# Recognition of a bacterial aminomethyltransferase C-terminal domain by an antibody Fv

The starting design was an antibody Fv modelled against a bacterial aminomethyltransferase C-terminal domain-containing protein. All structures and binding effects described here were computed, and only experiments could confirm them.

Target: MLRKIRDEGPSRKLAAFSMIGRGIPRHGYVISDGQNAIGEVSSGGPSPTLDMNIGMGYVPIEYSTLGSTIFIEIRGRPVEAKVTTLPFYTRRRNA

Starting Fv: VH: EVQLVESGGGLVKPGGSLKLSCTASGFTFSDYEMSWVRQTPEKRLEWVAFIIASGLFSYYPDTVKGRFTISRDNAENTLYLQMSSLKSEDTAIYYCARSNSNAMNYWGLGTTLTVSS VL: DIQMTQSPSSLSASLGGRVTITCKASQDIHGELAWYQHKPGKGPRLLIHYTNYLQPGIPSRFSGSGSGRDYSFSISNLEPEDVATYYCLQDDDLPSFGAGTKLELK

This is the structural model for those sequences.
């Protein structure tokens, strides 16, 4: 088990997400699939511009599909979130 | 436009049961957490239950835990509150509320439950 | 269970005046506090979330502040439509409301 995981090494990706349920994602909160831990919040907070709470965290690549559901464990409760594009991605406009 | 319409309130004797419904329209119901909140005759607001968007988890305060069950039918855009072992202190106006990640930001007009002999 | 102590229970103030309502939590709620307005025959209306984030469409004469266990809500330049009952709500743990403050105009 540990040998297989180490040898294949889960490819991990920084995923952005928006909260569906009530709560603010904070550094160190567990990211889960509803049952098992899959990652950890690296940053998060309110977004007044988007009128929602947003965050980022590293997850295995299979959990980084845009629009998919992940959970942020807040005070021991799984709170739903949706994987989104990175909020800092700035598309350069043509002139 | 967002609408939440509660129904099913009425007069029930102590120890009785009643099921409330809340029909939602104007938004994608399955994307939102939903809650029941009640206003007592003393004008207190009390949170009664909430259920996450997928329906996988539900939460209750100790005052109603074991007596009330929140559920949702995402295909029918309907939220429910099944209440049993009703007490006089359950007399209230019951509101259905939709939450975004910040707060309960849309509310219905409520349906009234009276528990009396 | 987080208990919210809201005061005062009622207020009477003049048009154009300013009022302040407070809520004290039984434990640190980390700024996760909302303020609601409630008028008879309507559902509660969200005014402020996360201590001081004003909801879209709510006038800037409504404001909130606080941290830890101690939170305040103020209305300046009072208008007739501000007659209502106001409630705080903590959402740091399972939700709980303050007892409410009834605002009347003189």
């Amino acid at each position: 088990m540990l040998r297989k995981i180490r040898d294949e090494g889960p490819s991990r990706k920084l995923a952005a997400f928006s909260m569906i349920g009530r709560g603010i994602p904070r550094h160190g909160y567990v990211i889960s699939d509803g049952q098992n831990a899959i990652g950890e919040v690296s940053s998060g907070g309110p977004s007044p511009t988007l009128d929602m709470n947003i965050g980022m965290g590293y997850v295995p690549i299979e959990y980084s599909t845009l629009g998919s559901t992940i959970f942020i464990e807040i005070r021991g409760r799984p709170v739903e979130a949706k994987v989104t594009t990175l909020p800092f991605y700035t598309r350069r406009r043509n002139a | 436009e967002v609408q939440l319409v509660e129904s099913g309130g009425g007069l029930v004797k102590p120890g009785g049961s009643l099921k409330l419904s809340c029909t939602a329209s104007g938004f994608t119901f399955s994307d939102y957490e939903m809650s029941w909140v009640r206003q007592t005759p003393e004008k207190r607001l009390e949170w009664v239950a909430f259920i996450i968007a997928s329906g996988l988890f539900s939460y209750y305060p100790d005052t109603v835990k074991g007596r009330f069950t929140i559920s949702r039918d995402n295909a029918e855009n309907t939220l429910y509150l099944q209440m049993s072992s009703l007490k006089s202190e359950d007399t209230a106006i019951y509101y259905c509320a939709r939450s975004n990640s910040n707060a309960m930001n849309y509310w219905g007009l409520g349906t009234t439950l009276t528990v009396s002999s | 269970d987080i208990q919210m102590t809201q005061s005062p229970s009622s207020l009477s103030a003049s048009l154009g005046g300013r009022v302040t309502i407070t809520c004290k939590a039984s434990q640190d709620i980390h700024g996760e506090l909302a303020w609601y307005q409630h008028k008879p025959g309507k559902g509660p209306r969200l005014l402020i979330h996360y201590t001081n984030y004003l909801q879209p469409g709510i006038p800037s004469r409504f404001s909130g502040s606080g941290s830890g266990r101690d939170y305040s809500f103020s209305i300046s330049n009072l208008e007739p439509e501000d007659v209502a009952t106001y409630y705080c709500l903590q959402d740091d743990d399972l939700p709980s409301f303050g007892a409410g403050t009834k605002l009347e105009l003189k």

HC and LC mark heavy- and light-chain residues, numbered sequentially along each chain; all other residues are the target's.

The Fv sat over an arginine-rich surface. Target Arg22 formed salt bridges with HC Glu33 and LC Asp91, while Arg26, Arg75 and Arg77 paired with LC Glu32, Asp92 and Asp93, respectively. CDR-H2 lay against target Pro78 and Glu80, CDR-H3 reached Asp51 and Asn53, and CDR-L2 covered Pro46 and Pro48. Each step tested a mutation on the best design so far, the working design.

## 1. HC Asn100→Leu

HC Asn100, in CDR-H3, only grazed target Ile20, Gly21, Arg22 and Asp51. With leucine, the design ranked worse. The new side chain packed on Ile20 and neighboring residues gained hydrogen bonds, so the contacts did not explain the decline.

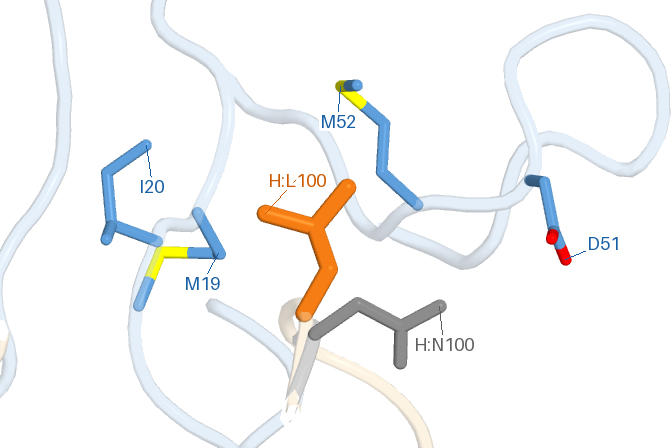
HC Asn100→Leu beside target Met19, Ile20, Asp51 and Met52, with the old side chain gray, the new one orange and the target blue. These views use one predicted model apiece and draw its polar contacts as dashes; the text counts only contacts that most of the models share.

## 2. HC Ser99→Asn

HC Ser99, also in CDR-H3, packed on target Arg22 and hydrogen-bonded to it. The mutation was computed to be unfavorable. Asparagine kept the packing but lost the bond, suggesting that the short hydroxyl side chain was better placed to meet this arginine.

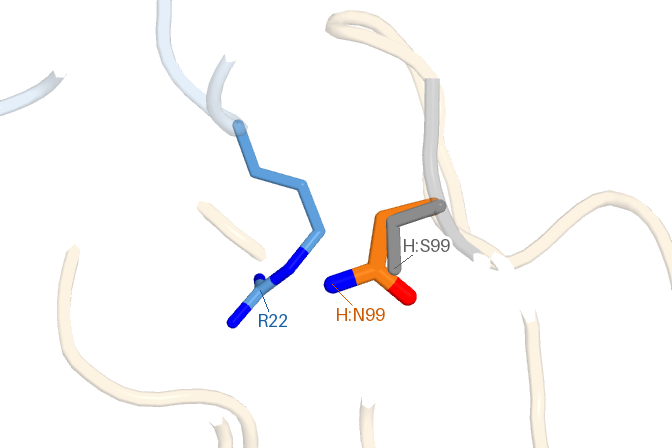
HC Ser99→Asn with target Arg22.

## 3. HC Asp31→Thr

In CDR-H1, HC Asp31 formed a salt bridge with target Lys82. Threonine was predicted to be harmless but no improvement. It gave up the bridge and merely brushed Ile20, so this charge pair probably contributed little.

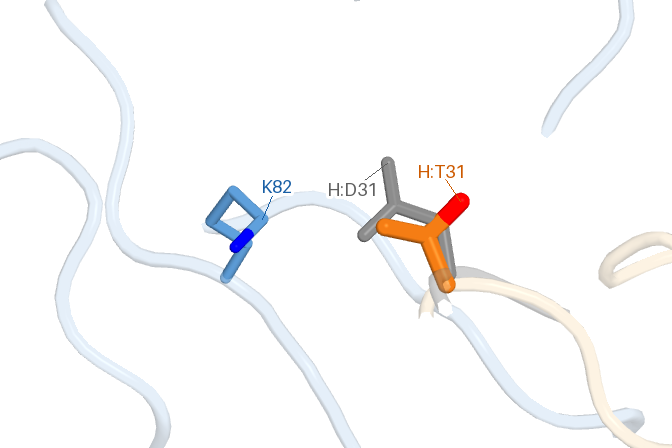
HC Asp31→Thr with target Lys82.

## 4. HC Ile52→Phe

HC Ile52, in CDR-H2, rested on target Glu80. The phenylalanine variant ranked worse. Its ring reached Phe71 as well as Glu80, but HC Glu33, HC Tyr59 and LC Tyr50 each lost packing against the target. The extra bulk may have shifted how the Fv sat.

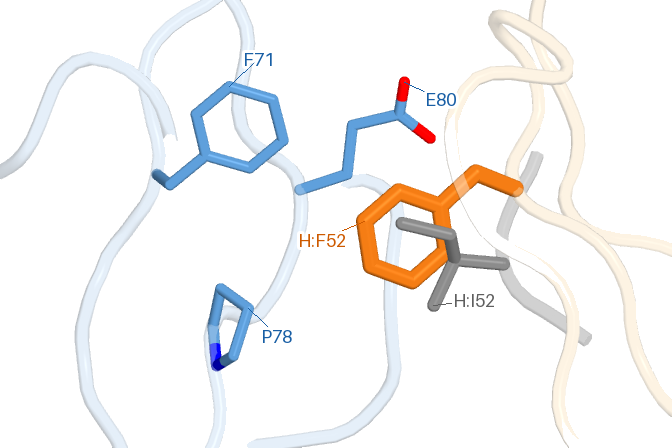
HC Ile52→Phe among target Phe71, Pro78 and Glu80.

## 5. HC Ser54→Arg

HC Ser54, in the same loop, hydrogen-bonded to target Glu80 through both backbone and side chain. Arginine left the ranking essentially unchanged. It kept the backbone bond, packed on Glu80 and bonded to Thr69, apparently an even trade. Despite the opposite charges, no salt bridge formed with Glu80.

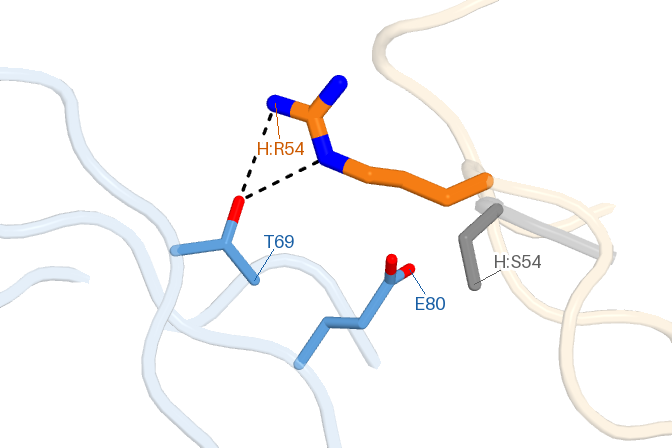
HC Ser54→Arg with target Thr69 and Glu80.

## 6. HC Ser101→Tyr

HC Ser101, in CDR-H3, packed on target Met19 and Asn53, made a backbone-to-backbone hydrogen bond with Gly23, and hydrogen-bonded to Asn53. Tyrosine was predicted to be harmful. It retained the Gly23 bond and added packing and hydrogen bonds at Asp51 and Met52, but the bonds to Asn53 disappeared. Serine's close polar fit was probably worth more than the broader contact.

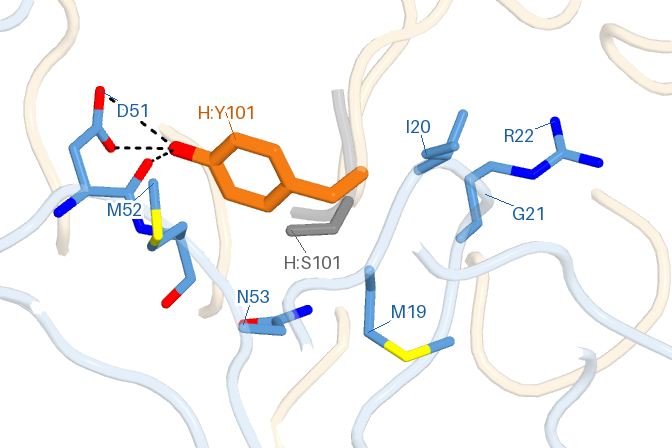
HC Ser101→Tyr amid target Met19, Asp51, Met52 and Asn53.

## 7. HC Leu56→Arg

HC Leu56, in CDR-H2, made only glancing contact with target Phe71. This mutation was computed to be favorable and entered the working design. Arginine hydrogen-bonded to the backbone of Asp33 and packed on Gly34, its length and polar tip likely engaging a loop that leucine had missed. The gain came despite lost contacts elsewhere, including those of LC His30 with Arg75 and LC Glu32 with Arg26.

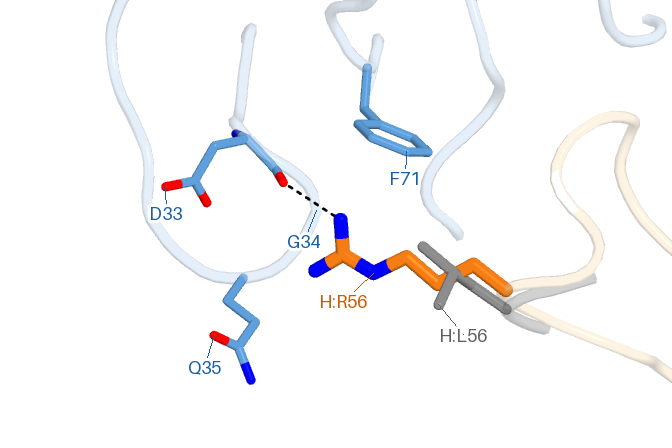
HC Leu56→Arg near target Asp33, Gly34, Gln35 and Phe71.

## 8. LC His30→Asp

LC His30, in CDR-L1, now lay just within reach of target Arg26 and Arg75. The aspartate variant ranked about the same and was not kept. It formed a salt bridge with Arg26, whose benefit may have been offset by the cost of stripping water from the charges.

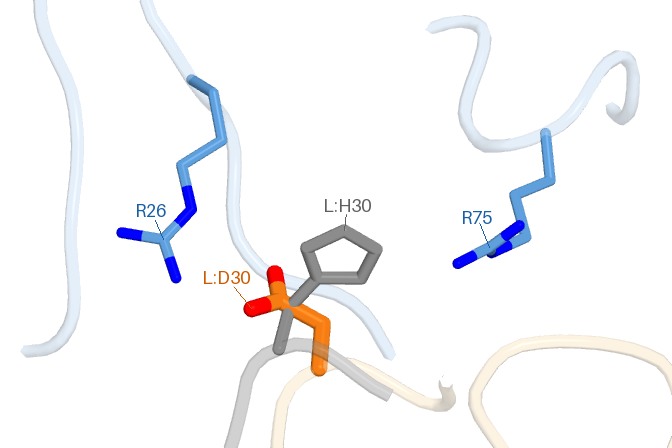
LC His30→Asp with target Arg26 and Arg75.

## 9. HC Asn102→Tyr

HC Asn102, in CDR-H3, hydrogen-bonded to the backbone and side chain of target Asp51. Tyrosine was predicted to be helpful and was carried forward. It still bonded to the Asp51 side chain and also packed on Asp51 and Met52, a combination that plausibly explained the gain. Elsewhere, LC Glu32 recovered its bridge to Arg26, and the LC His30 backbone bonded to the same arginine.

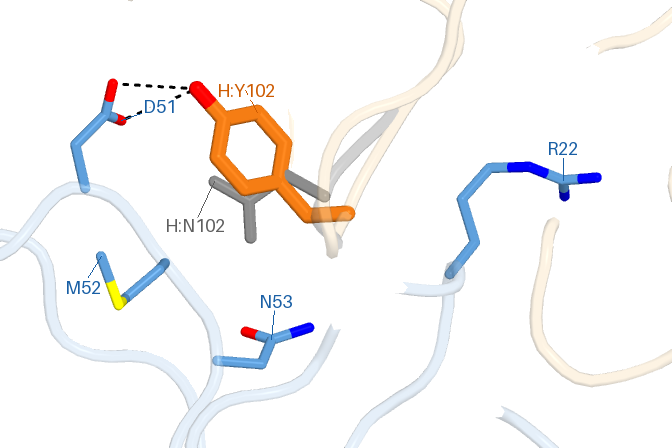
HC Asn102→Tyr beside target Arg22, Asp51, Met52 and Asn53.

## 10. LC Tyr53→Trp

LC Tyr53, in CDR-L2, lay across target Pro46 and Pro48. Tryptophan was computed to be neutral, and tyrosine stayed. The larger ring covered the same prolines without finding a new partner, while some contacts with Met52 and Arg26 lapsed elsewhere.

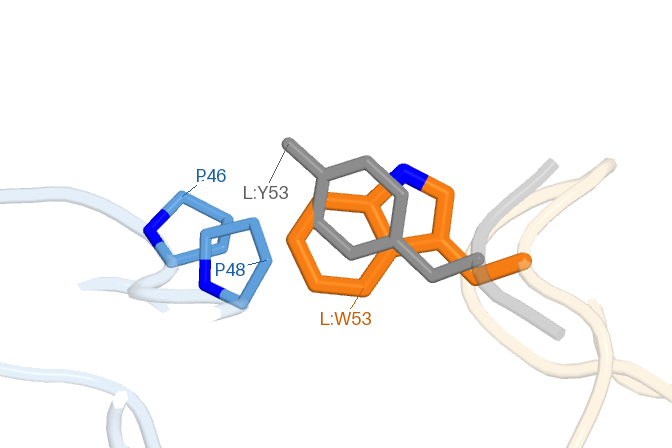
LC Tyr53→Trp with target Pro46 and Pro48.

## 11. HC Tyr102→Arg

The recently introduced HC Tyr102 bonded to target Asp51 and packed on Asp51 and Met52. Replacing it was computed to be unfavorable. Arginine made a salt bridge with Asp51 but lost the packing. Tyrosine thus outranked both asparagine and arginine, suggesting that this site rewarded a ring alongside the polar contact.

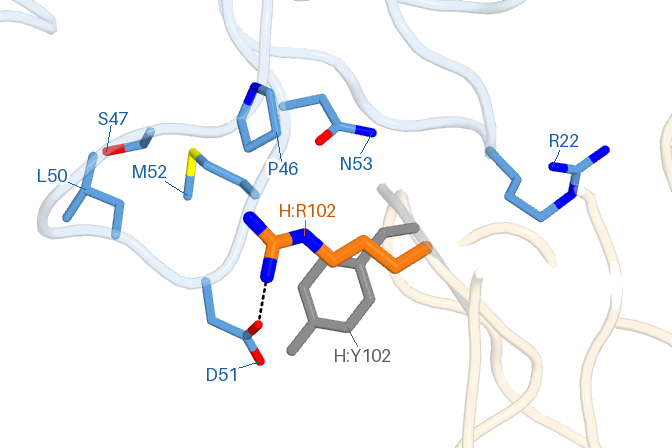
HC Tyr102→Arg near target Arg22, Asp51, Met52 and Asn53.

## 12. LC Glu32→Trp

LC Glu32, in CDR-L1, packed on target Ile24 and paired with Arg26. With tryptophan, the design ranked far worse. The indole touched Arg22, Gly23, Ile24 and Arg75, but the salt bridge vanished and HC Glu33, HC Arg56 and LC His30 lost contacts. Since step 7 had tolerated losing that bridge, crowding probably contributed too.

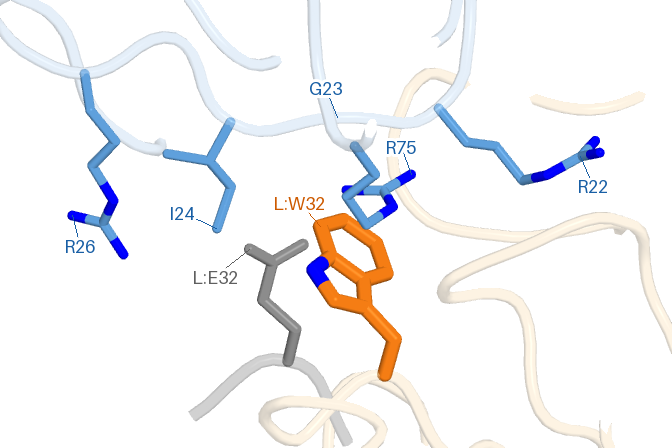
LC Glu32→Trp among target Arg22, Gly23, Ile24, Arg26 and Arg75.

## 13. LC Pro95→Tyr

LC Pro95, in CDR-L3, scarcely met target Arg22. The mutation was predicted to be harmful. Tyrosine packed on Arg22, but that arginine lost its salt bridge to HC Glu33 and its hydrogen bond to HC Ser99. The ring appeared to disrupt a polar network, which a new backbone bond from LC Asp91 did not make good.

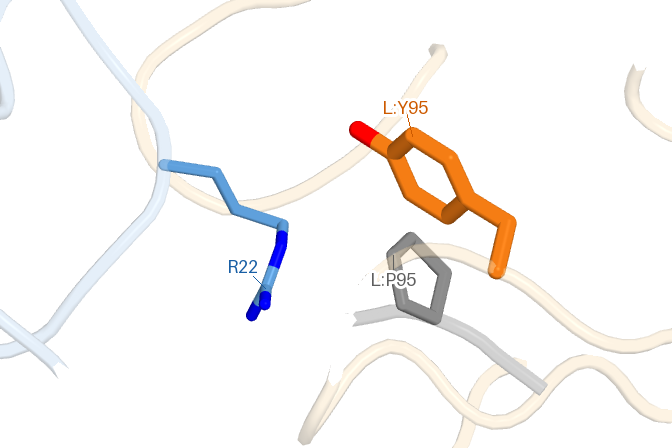
LC Pro95→Tyr with target Arg22.

## 14. HC Tyr59→Pro

HC Tyr59, in CDR-H2, packed against target Arg77. Proline was computed to be strongly unfavorable. It made no lasting target contact, and HC Ile52 and HC Ser54 lost interactions with Glu80. Beyond removing the aromatic ring, proline may have distorted the backbone supporting this loop.

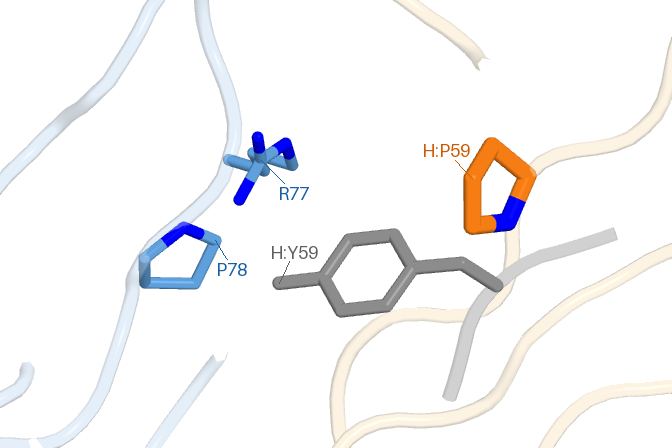
HC Tyr59→Pro near target Arg77 and Pro78.

## 15. LC Tyr53→Ile

LC Tyr53 still covered target Pro46 and Pro48. Isoleucine made no appreciable difference to the ranking and was not adopted. It held no steady contact with the target, so, taken with the tryptophan result, this position seemed to contribute little.

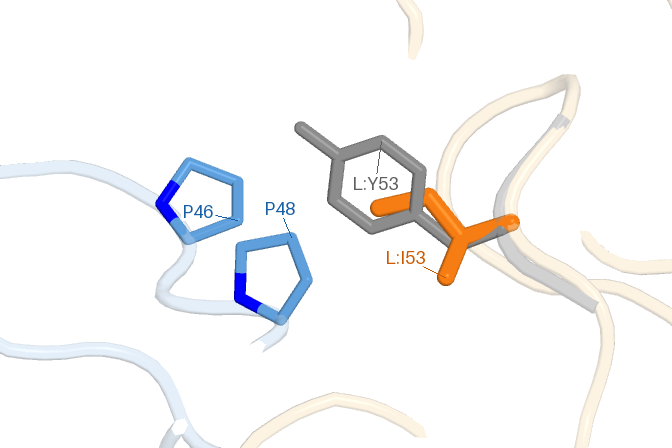
LC Tyr53→Ile with target Pro46 and Pro48.

## 16. LC Asp92→Tyr

LC Asp92, in CDR-L3, held target Arg75 through a salt bridge and a backbone hydrogen bond. The tyrosine variant ranked better and became the working design. It preserved the backbone bond and replaced the bridge with a side-chain hydrogen bond and packing. Aromatic rings can lie favorably against arginine and are easier to dehydrate than carboxylates, which may explain the result.

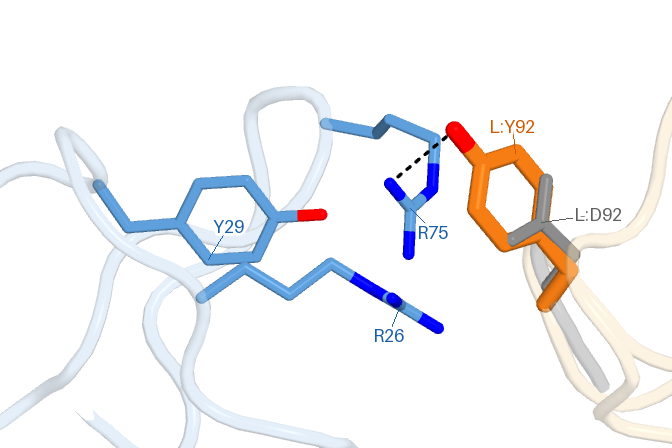
LC Asp92→Tyr beside target Arg26, Tyr29 and Arg75.

## 17. HC Ile52→Leu

HC Ile52 continued to rest on target Glu80. Leucine was predicted to be harmless, with no gain, so isoleucine remained. The Glu80 packing survived, although HC Phe57 slipped off Phe71. Set against phenylalanine in step 4, this suggested a preference for a medium-sized aliphatic residue.

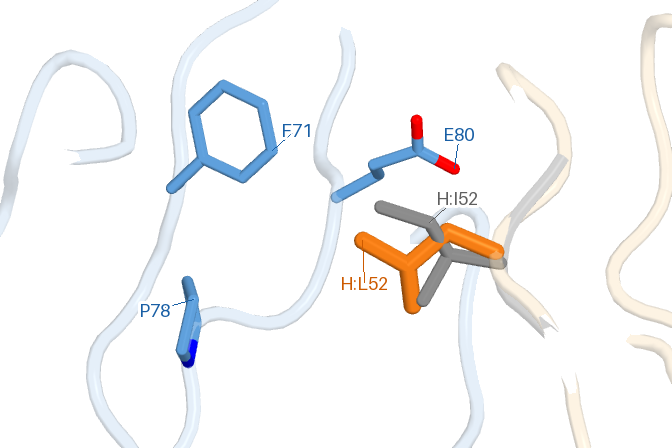
HC Ile52→Leu among target Phe71, Pro78 and Glu80.

## The resulting design

The best design carried HC Leu56→Arg/HC Asn102→Tyr/LC Asp92→Tyr. It ranked far better than the start, and its interface was predicted with confidence.

Final Fv: VH: EVQLVESGGGLVKPGGSLKLSCTASGFTFSDYEMSWVRQTPEKRLEWVAFIIASGRFSYYPDTVKGRFTISRDNAENTLYLQMSSLKSEDTAIYYCARSNSYAMNYWGLGTTLTVSS VL: DIQMTQSPSSLSASLGGRVTITCKASQDIHGELAWYQHKPGKGPRLLIHYTNYLQPGIPSRFSGSGSGRDYSFSISNLEPEDVATYYCLQDYDLPSFGAGTKLELK

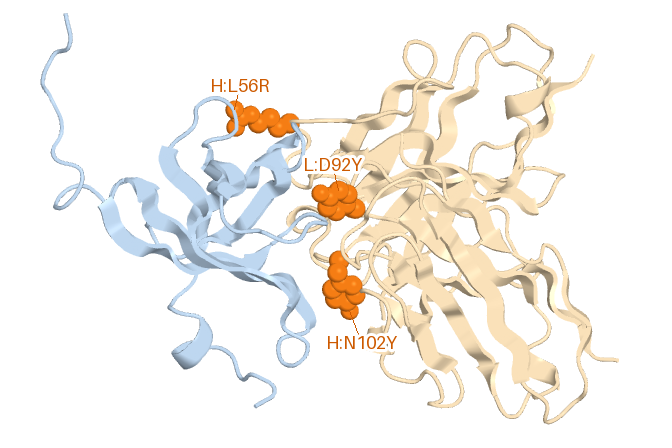
The final complex, with the target pale blue, the Fv pale orange and the side chains that differ from the start shown as orange spheres.

## What the target asked of a binder

The predictions favored keeping polar partners around target Arg22: HC Ser99 together with HC Glu33 and LC Asp91, though those acids were never varied. They also favored a small hydrogen-bonding residue at HC 101 for Asn53, glutamate at LC 32 for Ile24 and Arg26, tyrosine at HC 59 against Arg77, and an aliphatic residue at HC 52 against Glu80.

The computed gains came from side chains that combined hydrogen bonding with packing: arginine at HC 56 for the Asp33–Gly34 loop, and tyrosines at HC 102 for Asp51 and Met52 and at LC 92 for Arg75. Charge pairing alone was a poor guide, and HC 31, HC 54, LC 30 and LC 53 tolerated the substitutions tried.

The changes to avoid, by these predictions, were bulky rings at HC 52, HC 101, LC 32 and LC 95, leucine at HC 100, proline at HC 59, and any loss of the polar network around target Arg22.